# Designing a minibinder for a bacterial HIT family protein

The target is a bacterial HIT family protein.

Target sequence: MNDFYCEQVIPGKVKVEIIFETDEVMAFYHTDPFWEKHVVIISKAHIDSLSSYPNTAKLNFDFFEAIRLVTKMFEENYGGCRISSNIGSYQSSKHLHWYVHYGARLRAENGERIKM

Starting minibinder: SSEDFKPASREEVVEIAREKLPALPGKVLKSLERLLKPIKRLSVAAAVTVLRSAQEENPGEMTEEEAEENLKQLEEELKKFLEERRKRAAQ

Modelled complex:
Amino acid sequence: MNDFYCEQVIPGKVKVEIIFETDEVMAFYHTDPFWEKHVVIISKAHIDSLSSYPNTAKLNFDFFEAIRLVTKMFEENYGGCRISSNIGSYQSSKHLHWYVHYGARLRAENGERIKM
Amino acid sequence: SSEDFKPASREEVVEIAREKLPALPGKVLKSLERLLKPIKRLSVAAAVTVLRSAQEENPGEMTEEEAEENLKQLEEELKKFLEERRKRAAQ
């Protein structure tokens, strides 16, 4: 199916501003953010979503390290954040991710810009 | 273009902290090294946040003012280092 992260981000076809990278995961600022501040944390391997998560020790550790670091950055810089992950019909790209985000929503759930 | 996007390696962050932040307590440097161990690459902002965590793990090693100065110094020195690295790569 469609996997923007495996096809465009990980091979470097779309440039992203990397925050944090380990053997298993990558965190970067979203290129077309849904909220005023929007970070994406993805698995480097193709995993469809949390519902198909392989639950291996290294992947678990790396994801929680990325989440811990990014949420600390958000708390220090903005005072707080929310975390979400889209699953199934909520995904536009079939690739496991967490969003860490703060501020006003800039896009409706259907992808259209809010406001104006 | 690719100027502000290039992350530092963990080794570069540790070396900058060791060489350019001589006031950093040894316990804090050890905590920084441990916290960076799983990380391959990270942004300047992320590196500052990791140093802040290392300082928080070691209360009493420095004043709040000294801790904040260390964070500013790491940010400045790491930005300077990455810019120099970028310039050399562009030759």

All structures and binding outcomes here are computational predictions, and none was measured.

## 1. S1M

Q: Is the S1M mutant predicted to bind better than the starting design, our first template?

A: No, they are on par, so the template stays. The binder's S1 only grazes target K15, and methionine finds no lasting partner. The binder's R41 also stops packing against target E21, at no apparent cost.

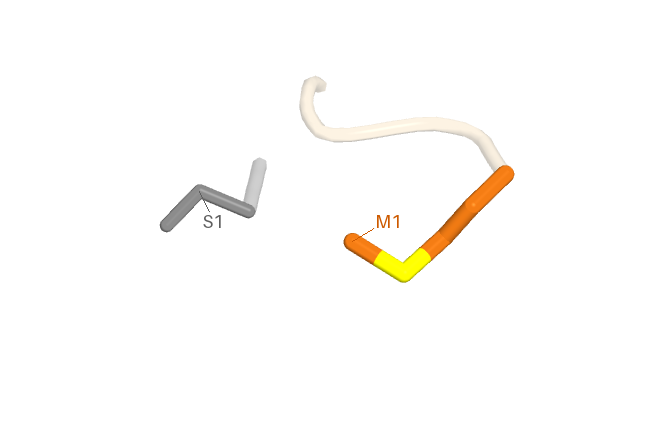
S1M with the old binder overlaid on the new pose, the old side chain gray and the new one orange; target residues, blue in other close-ups, are too distant to appear. In every panel, a dashed line is a polar contact in that particular model; only those that persist from model to model count as bonds in the text.

## 2. F5E

Q: Is F5E worth synthesizing if the goal is tighter binding?

A: Probably not; predicted binding looks unchanged. The binder's F5 rests against target E17, whereas glutamate only brushes target K15. The salt bridges from binder K40 to target D23 and from binder R41 to target E21 also disappear, suggesting that neither is essential. F5 stays.

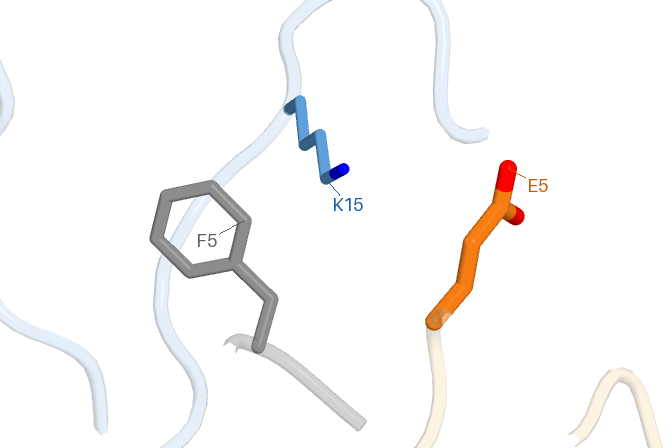
F5E near target K15, with the old binder overlaid on the new pose.

## 3. R41Y and E56K

Q: Should the combination of R41Y and E56K be avoided?

A: Not necessarily; it is predicted to be neutral, and the template is unchanged. On the binder's strand, tyrosine gives up R41's salt bridge to target E21 but keeps the packing and the backbone hydrogen bond. In the binder's fourth helix, reversing E56's charge removes a salt bridge to target K72. Both charge pairs look dispensable, though the substitutions could be offsetting each other.

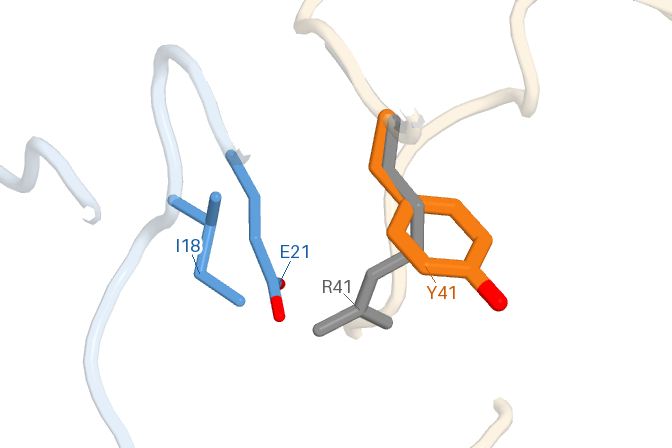
R41Y with target I18 and E21.

## 4. S43N

Q: Is complex formation favoured or disfavoured by S43N?

A: Favoured, according to the prediction, and this mutant becomes the template. Binder position 43 lies in the loop just after the strand. Serine and asparagine both pack against target I19 and share a backbone hydrogen bond with it. Elsewhere, the binder's S2 picks up a contact with target K15. Asparagine's longer polar side chain may fit this edge of the target's strand better, but the contacts show no clear cause.

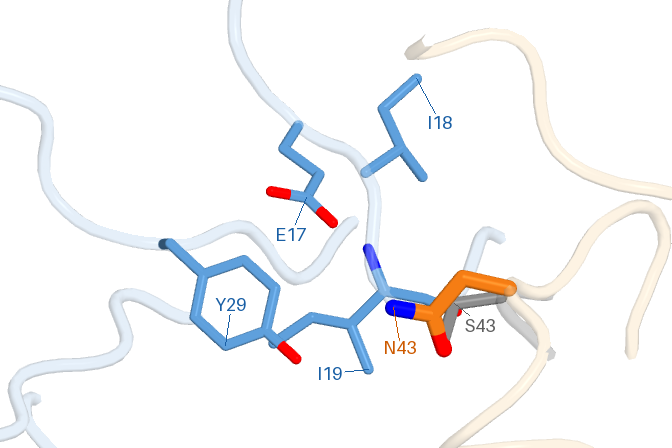
S43N among target E17, I18, I19 and Y29.

## 5. P7Y

Q: Does P7Y make a better binder than the new template?

A: No, the two are predicted to be on par, and P7 stays. Tyrosine preserves this binder loop's packing against target I18 and adds a hydrogen bond to that residue's backbone. Meanwhile, binder S2 and F5 lose touch with target K15 and E17, which may cancel any benefit.

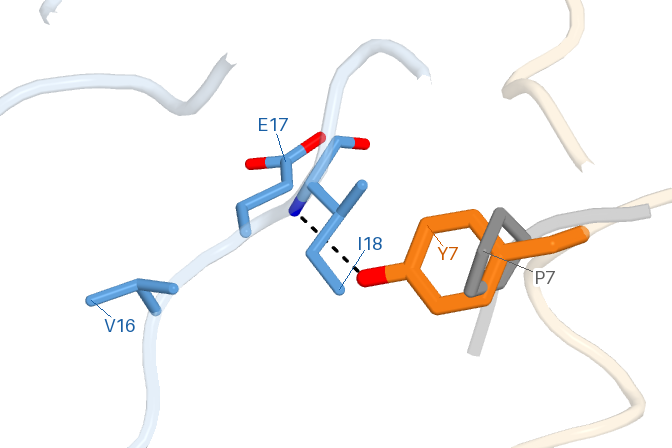
P7Y beside target V16, E17 and I18.

## 6. S2G

Q: Is S2G worth making for tighter binding?

A: Probably not; computed binding is about the same, so the template stands. Glycine removes the side chain from S2 in the binder's first helix, and the contact with target K15 goes too. That contact arrived with S43N, so it probably does not explain that substitution's advantage.

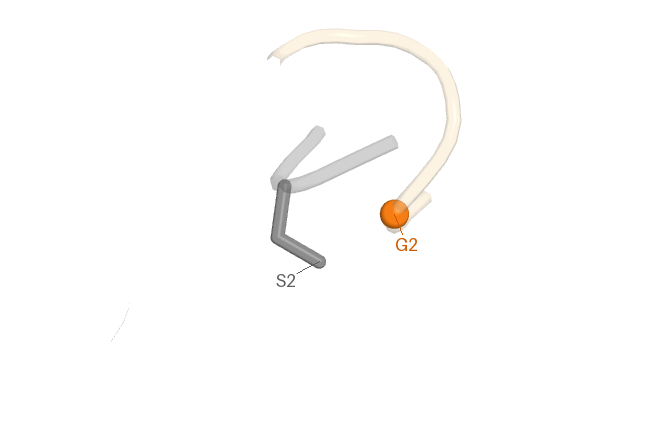
S2G with the old binder overlaid on the new pose and no target residue near enough to draw.

## 7. T49L

Q: Should T49L be avoided?

A: Yes, predicted binding drops sharply, and T49 stays. This threonine in the binder's fourth helix sits against L69, K72 and M73 on a target helix. Leucine touches the same residues, but the binder's R52 no longer packs against target E76. A plausible reading is that leucine is too bulky for this spot, or that threonine's hydroxyl matters. Hydrophobic neighbours do not guarantee that a greasier side chain will fit.

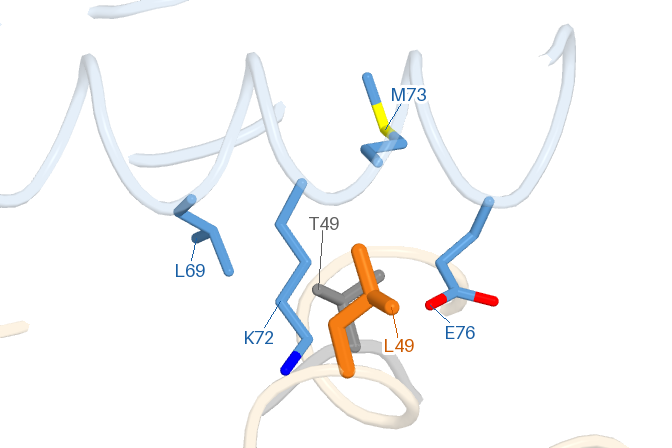
T49L facing target L69, K72, M73 and E76.

## 8. R41Y

Q: Does R41Y alone favour or disfavour complex formation?

A: Neither; the prediction is essentially unaffected, and R41 stays. Once again, the binder loses its salt bridge to target E21 while tyrosine lies against that residue and the backbone hydrogen bond survives. The main chain seems to matter more here than the charge.

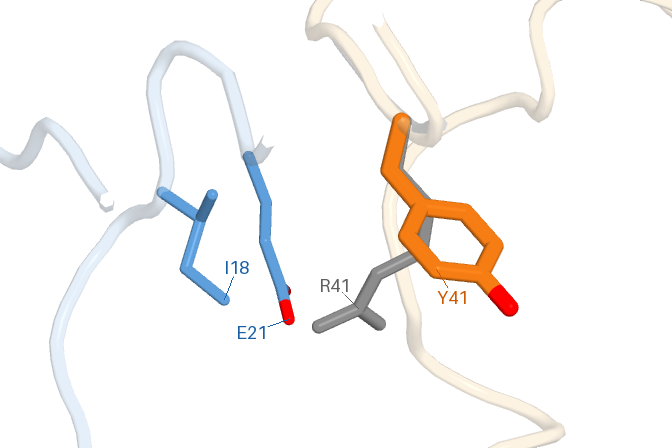
R41Y next to target I18 and E21.

## 9. I39H and L42K

Q: Is the mutant with I39H and L42K a better binder than the template?

A: No, it is predicted to be far poorer and is discarded. In the template, binder I39 and L42 both lean on F20 in the target's strand. The mutant cannot be placed reliably on the target, so its contacts are unknown. Putting polar or charged groups beside that aromatic ring probably spoils a hydrophobic patch, though neither substitution can be blamed alone.

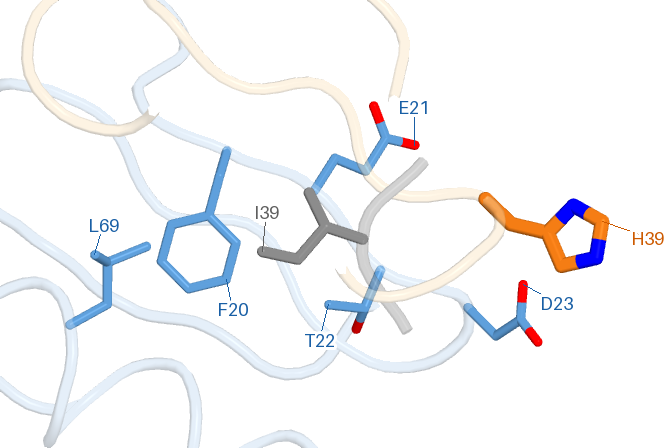
I39H overlaid on the earlier design's pose, with target F20, E21, T22, D23 and L69.

## 10. E19K and N43S

Q: Is a binder carrying E19K and N43S worth synthesizing?

A: No, it is expected to bind worse, so the template stays. Binder position 19, in the second helix, has no stable target contact as glutamate or lysine. Serine at binder position 43 keeps the packing and backbone hydrogen bond with target I19. Undoing the earlier S43N gain is the likely cause, although E19K could contribute.

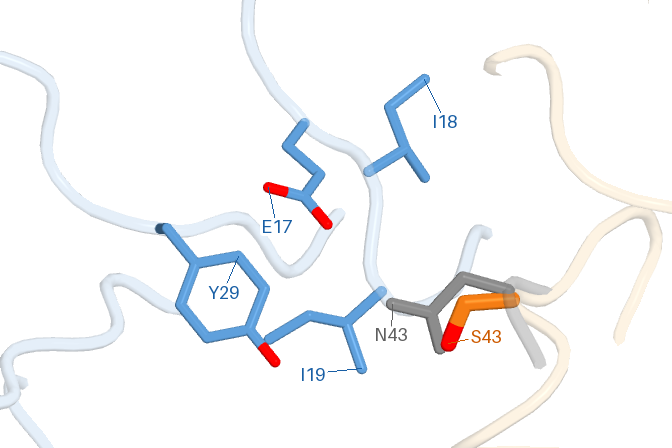
N43S with target E17, I18, I19 and Y29.

## 11. P7L

Q: Is P7L a substitution to avoid?

A: No, it boosts predicted binding and joins the template. Like proline, leucine packs against target I18. The binder's A46 switches from target I19 to M73, while binder S2 and F5 lose their contacts. A flexible aliphatic side chain may suit target I18 and let the binder settle differently. Simply removing proline seems insufficient, since tyrosine brings no gain.

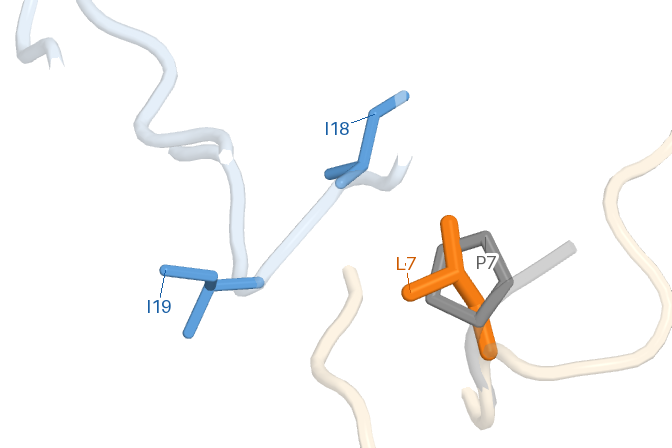
P7L beside target I18 and I19.

## 12. R52W

Q: Is the complex favoured or disfavoured by R52W?

A: Disfavoured in the prediction, so R52 stays. This arginine in the binder's fourth helix lies against target E76. Tryptophan reaches target K72 as well, but binder A46 loses contact with target M73. The rigid ring may disturb the fit between the helices, and it removes a positive charge beside an acidic residue.

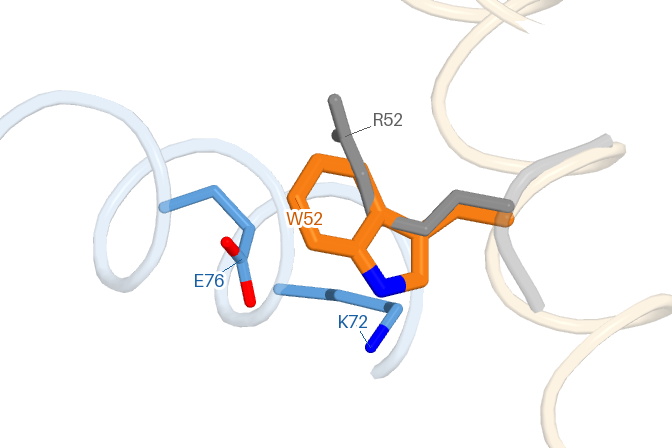
R52W with target K72 and E76.

## 13. N43S and E75K

Q: Do N43S and E75K together give a better binder?

A: No, a poorer one by prediction, and neither is kept. Binder position 75, in the fifth helix, makes no lasting target contact before or after. Serine at binder position 43 retains its contacts with target I19 and even adds a hydrogen bond to that backbone. Still, both mutants that restore serine fare worse, which points to a preference for asparagine without clearing E75K.

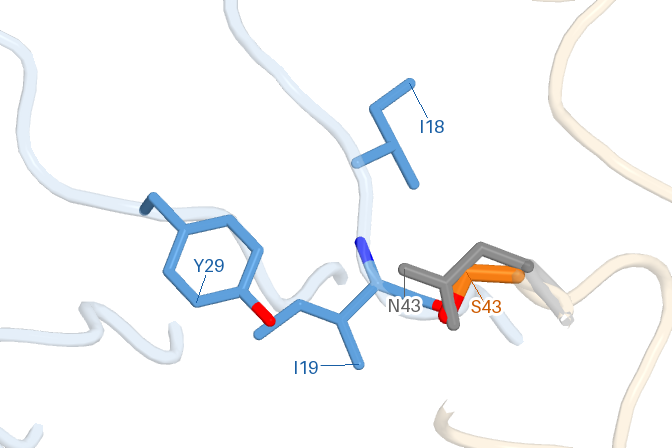
N43S near target I18, I19 and Y29.

## 14. P38M

Q: Would P38M be worth synthesizing for tighter binding?

A: Probably not; modelled binding looks unchanged, and P38 stays. This proline, in the loop before the binder's strand, touches target F61. Methionine keeps that contact and extends to target T22, D62 and E65. These new neighbours are polar, so they may offer a hydrophobic side chain little reward.

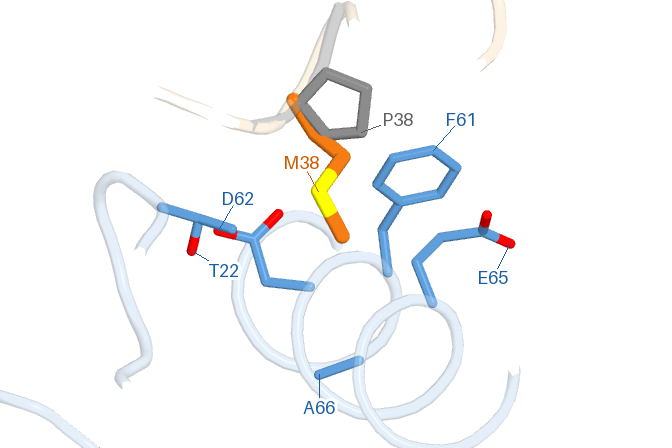
P38M among target T22, F61, D62, E65 and A66.

## 15. P38D and A46N

Q: Should P38D with A46N be avoided?

A: Yes, predicted binding falls steeply, and the template stands. Binder P38 and A46 normally meet the hydrophobic target residues F61 and M73, but the mutant has no dependable docking position. Aspartate may be repelled by target D62 and E65, and asparagine may crowd the space that alanine fills. Their effects cannot be separated here.

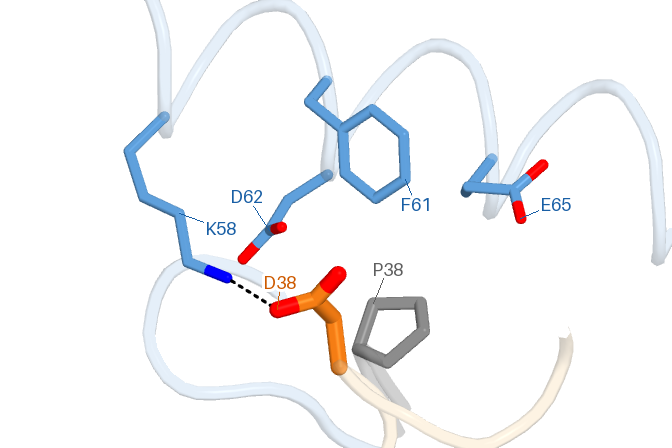
P38D with target K58, F61, D62 and E65.

## 16. N43L

Q: Does N43L favour or disfavour complex formation?

A: It is predicted to disfavour it, so N43 stays. Leucine keeps the binder's backbone hydrogen bond and packing with target I19, and also touches target I18. The extra contact does not pay off. Because leucine and asparagine are similar in size, the amide's polarity or shape may be what counts.

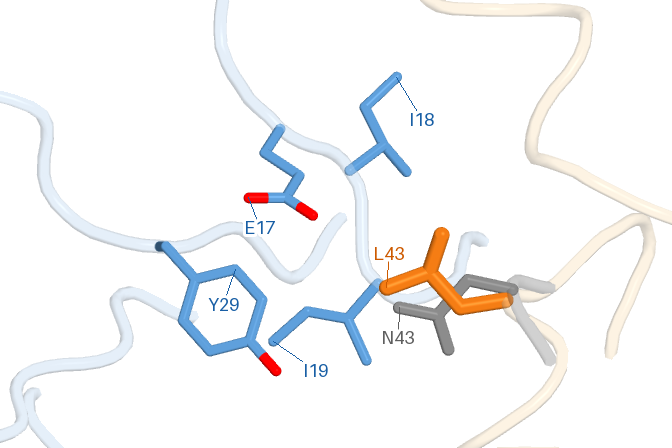
N43L among target E17, I18, I19 and Y29.

## 17. K40Y and N43F

Q: Is the version with K40Y and N43F a better binder than the template?

A: No, its predicted binding is much poorer, and it is dropped. Binder K40 and N43 make backbone hydrogen bonds to target E21 and I19, at either end of the strand pairing. With aromatic rings at both positions, no trustworthy complex emerges. Their bulk may disrupt the pairing, but either or both could be responsible.

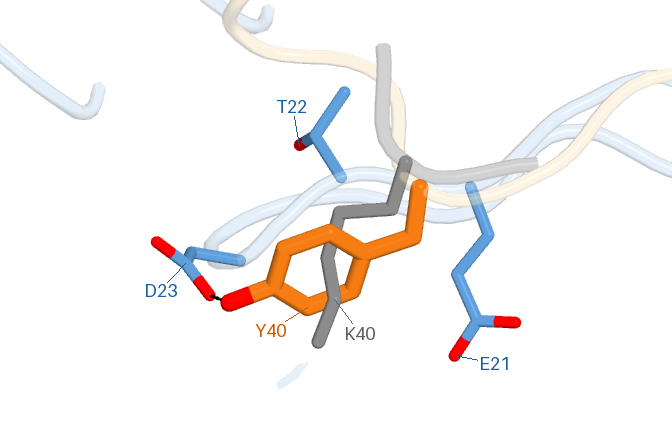
K40Y beside target E21, T22 and D23.

## 18. K40N

Q: Is K40N worth making if tighter binding is the goal?

A: No, it is expected to bind far worse, and K40 stays. Besides its backbone hydrogen bond, this binder lysine lies along target E21, T22 and D23. Asparagine leaves the binder without a reliable placement. Lysine's length and positive charge probably suit this acidic stretch, despite the like charge of target K44 nearby.

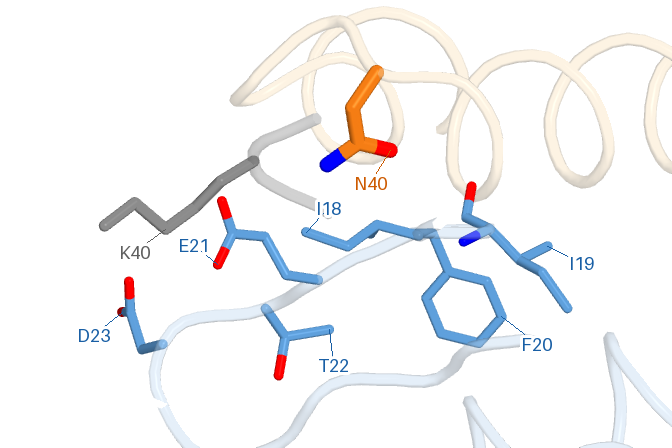
K40N overlaid on the earlier design's pose, with target residues I18 through D23.

## 19. V50L and Q55I

Q: Should the pair V50L and Q55I be avoided?

A: No, it improves predicted binding, and both substitutions enter the template. Both lie in the binder's fourth helix. Position 50 packs against target L69 as valine or leucine, while position 55 has no persistent target contact either way. Binder T49 now also reaches target E76. Leucine may fill the hydrophobic space better, or isoleucine may act within the binder, but neither is tested alone.

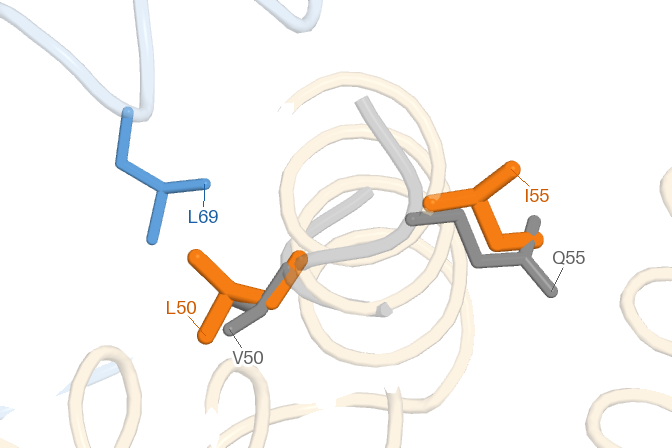
V50L and Q55I with target L69.

## What this target wants from a binder

The best design is mutant 19, which carries P7L, S43N, V50L and Q55I. It has a confidently modelled interface and is predicted to bind far better than the starting design.

Final sequence: SSEDFKLASREEVVEIAREKLPALPGKVLKSLERLLKPIKRLNVAAAVTLLRSAIEENPGEMTEEEAEENLKQLEEELKKFLEERRKRAAQ

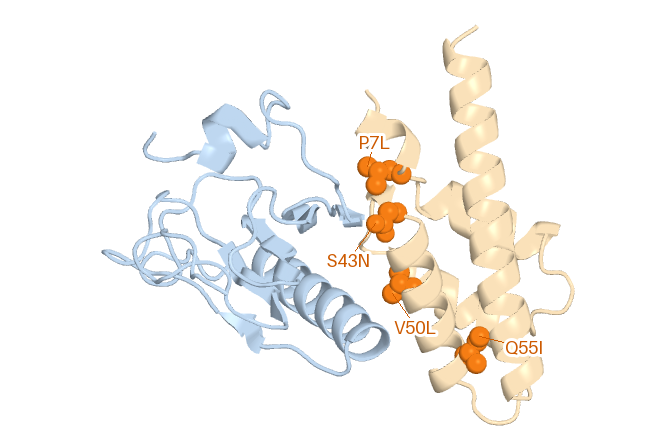
The final complex, with the target pale blue, the binder pale orange and side chains that differ from the start as orange spheres.

The predictions favour a short binder strand that pairs, backbone to backbone, with target I19 and E21. They prefer lysine to asparagine at binder position 40, and asparagine to serine or leucine at 43. Position 41 accepts arginine or tyrosine. Hydrophobic side chains suit the surroundings: binder L7 against target I18, proline or methionine at binder position 38 against target F61, and binder I39 and L42 near target F20.

Against the target helix, the predictions favour a compact T49 in the binder, facing target L69, K72, M73 and E76, and arginine over tryptophan at binder position 52, which forms a salt bridge with target E76 in the final model. The best design also places binder A46 against target M73 and binder L50 against target L69, although L50 is tested only alongside I55.

The largest predicted losses warn against T49L and K40N, and against the pairs I39H with L42K, P38D with A46N, and K40Y with N43F. The substitutions tried at binder positions 1, 2 and 5 make little difference. Overall, the predictions appear to reward side chains that match the local shape and polarity more than those that simply touch more of the target.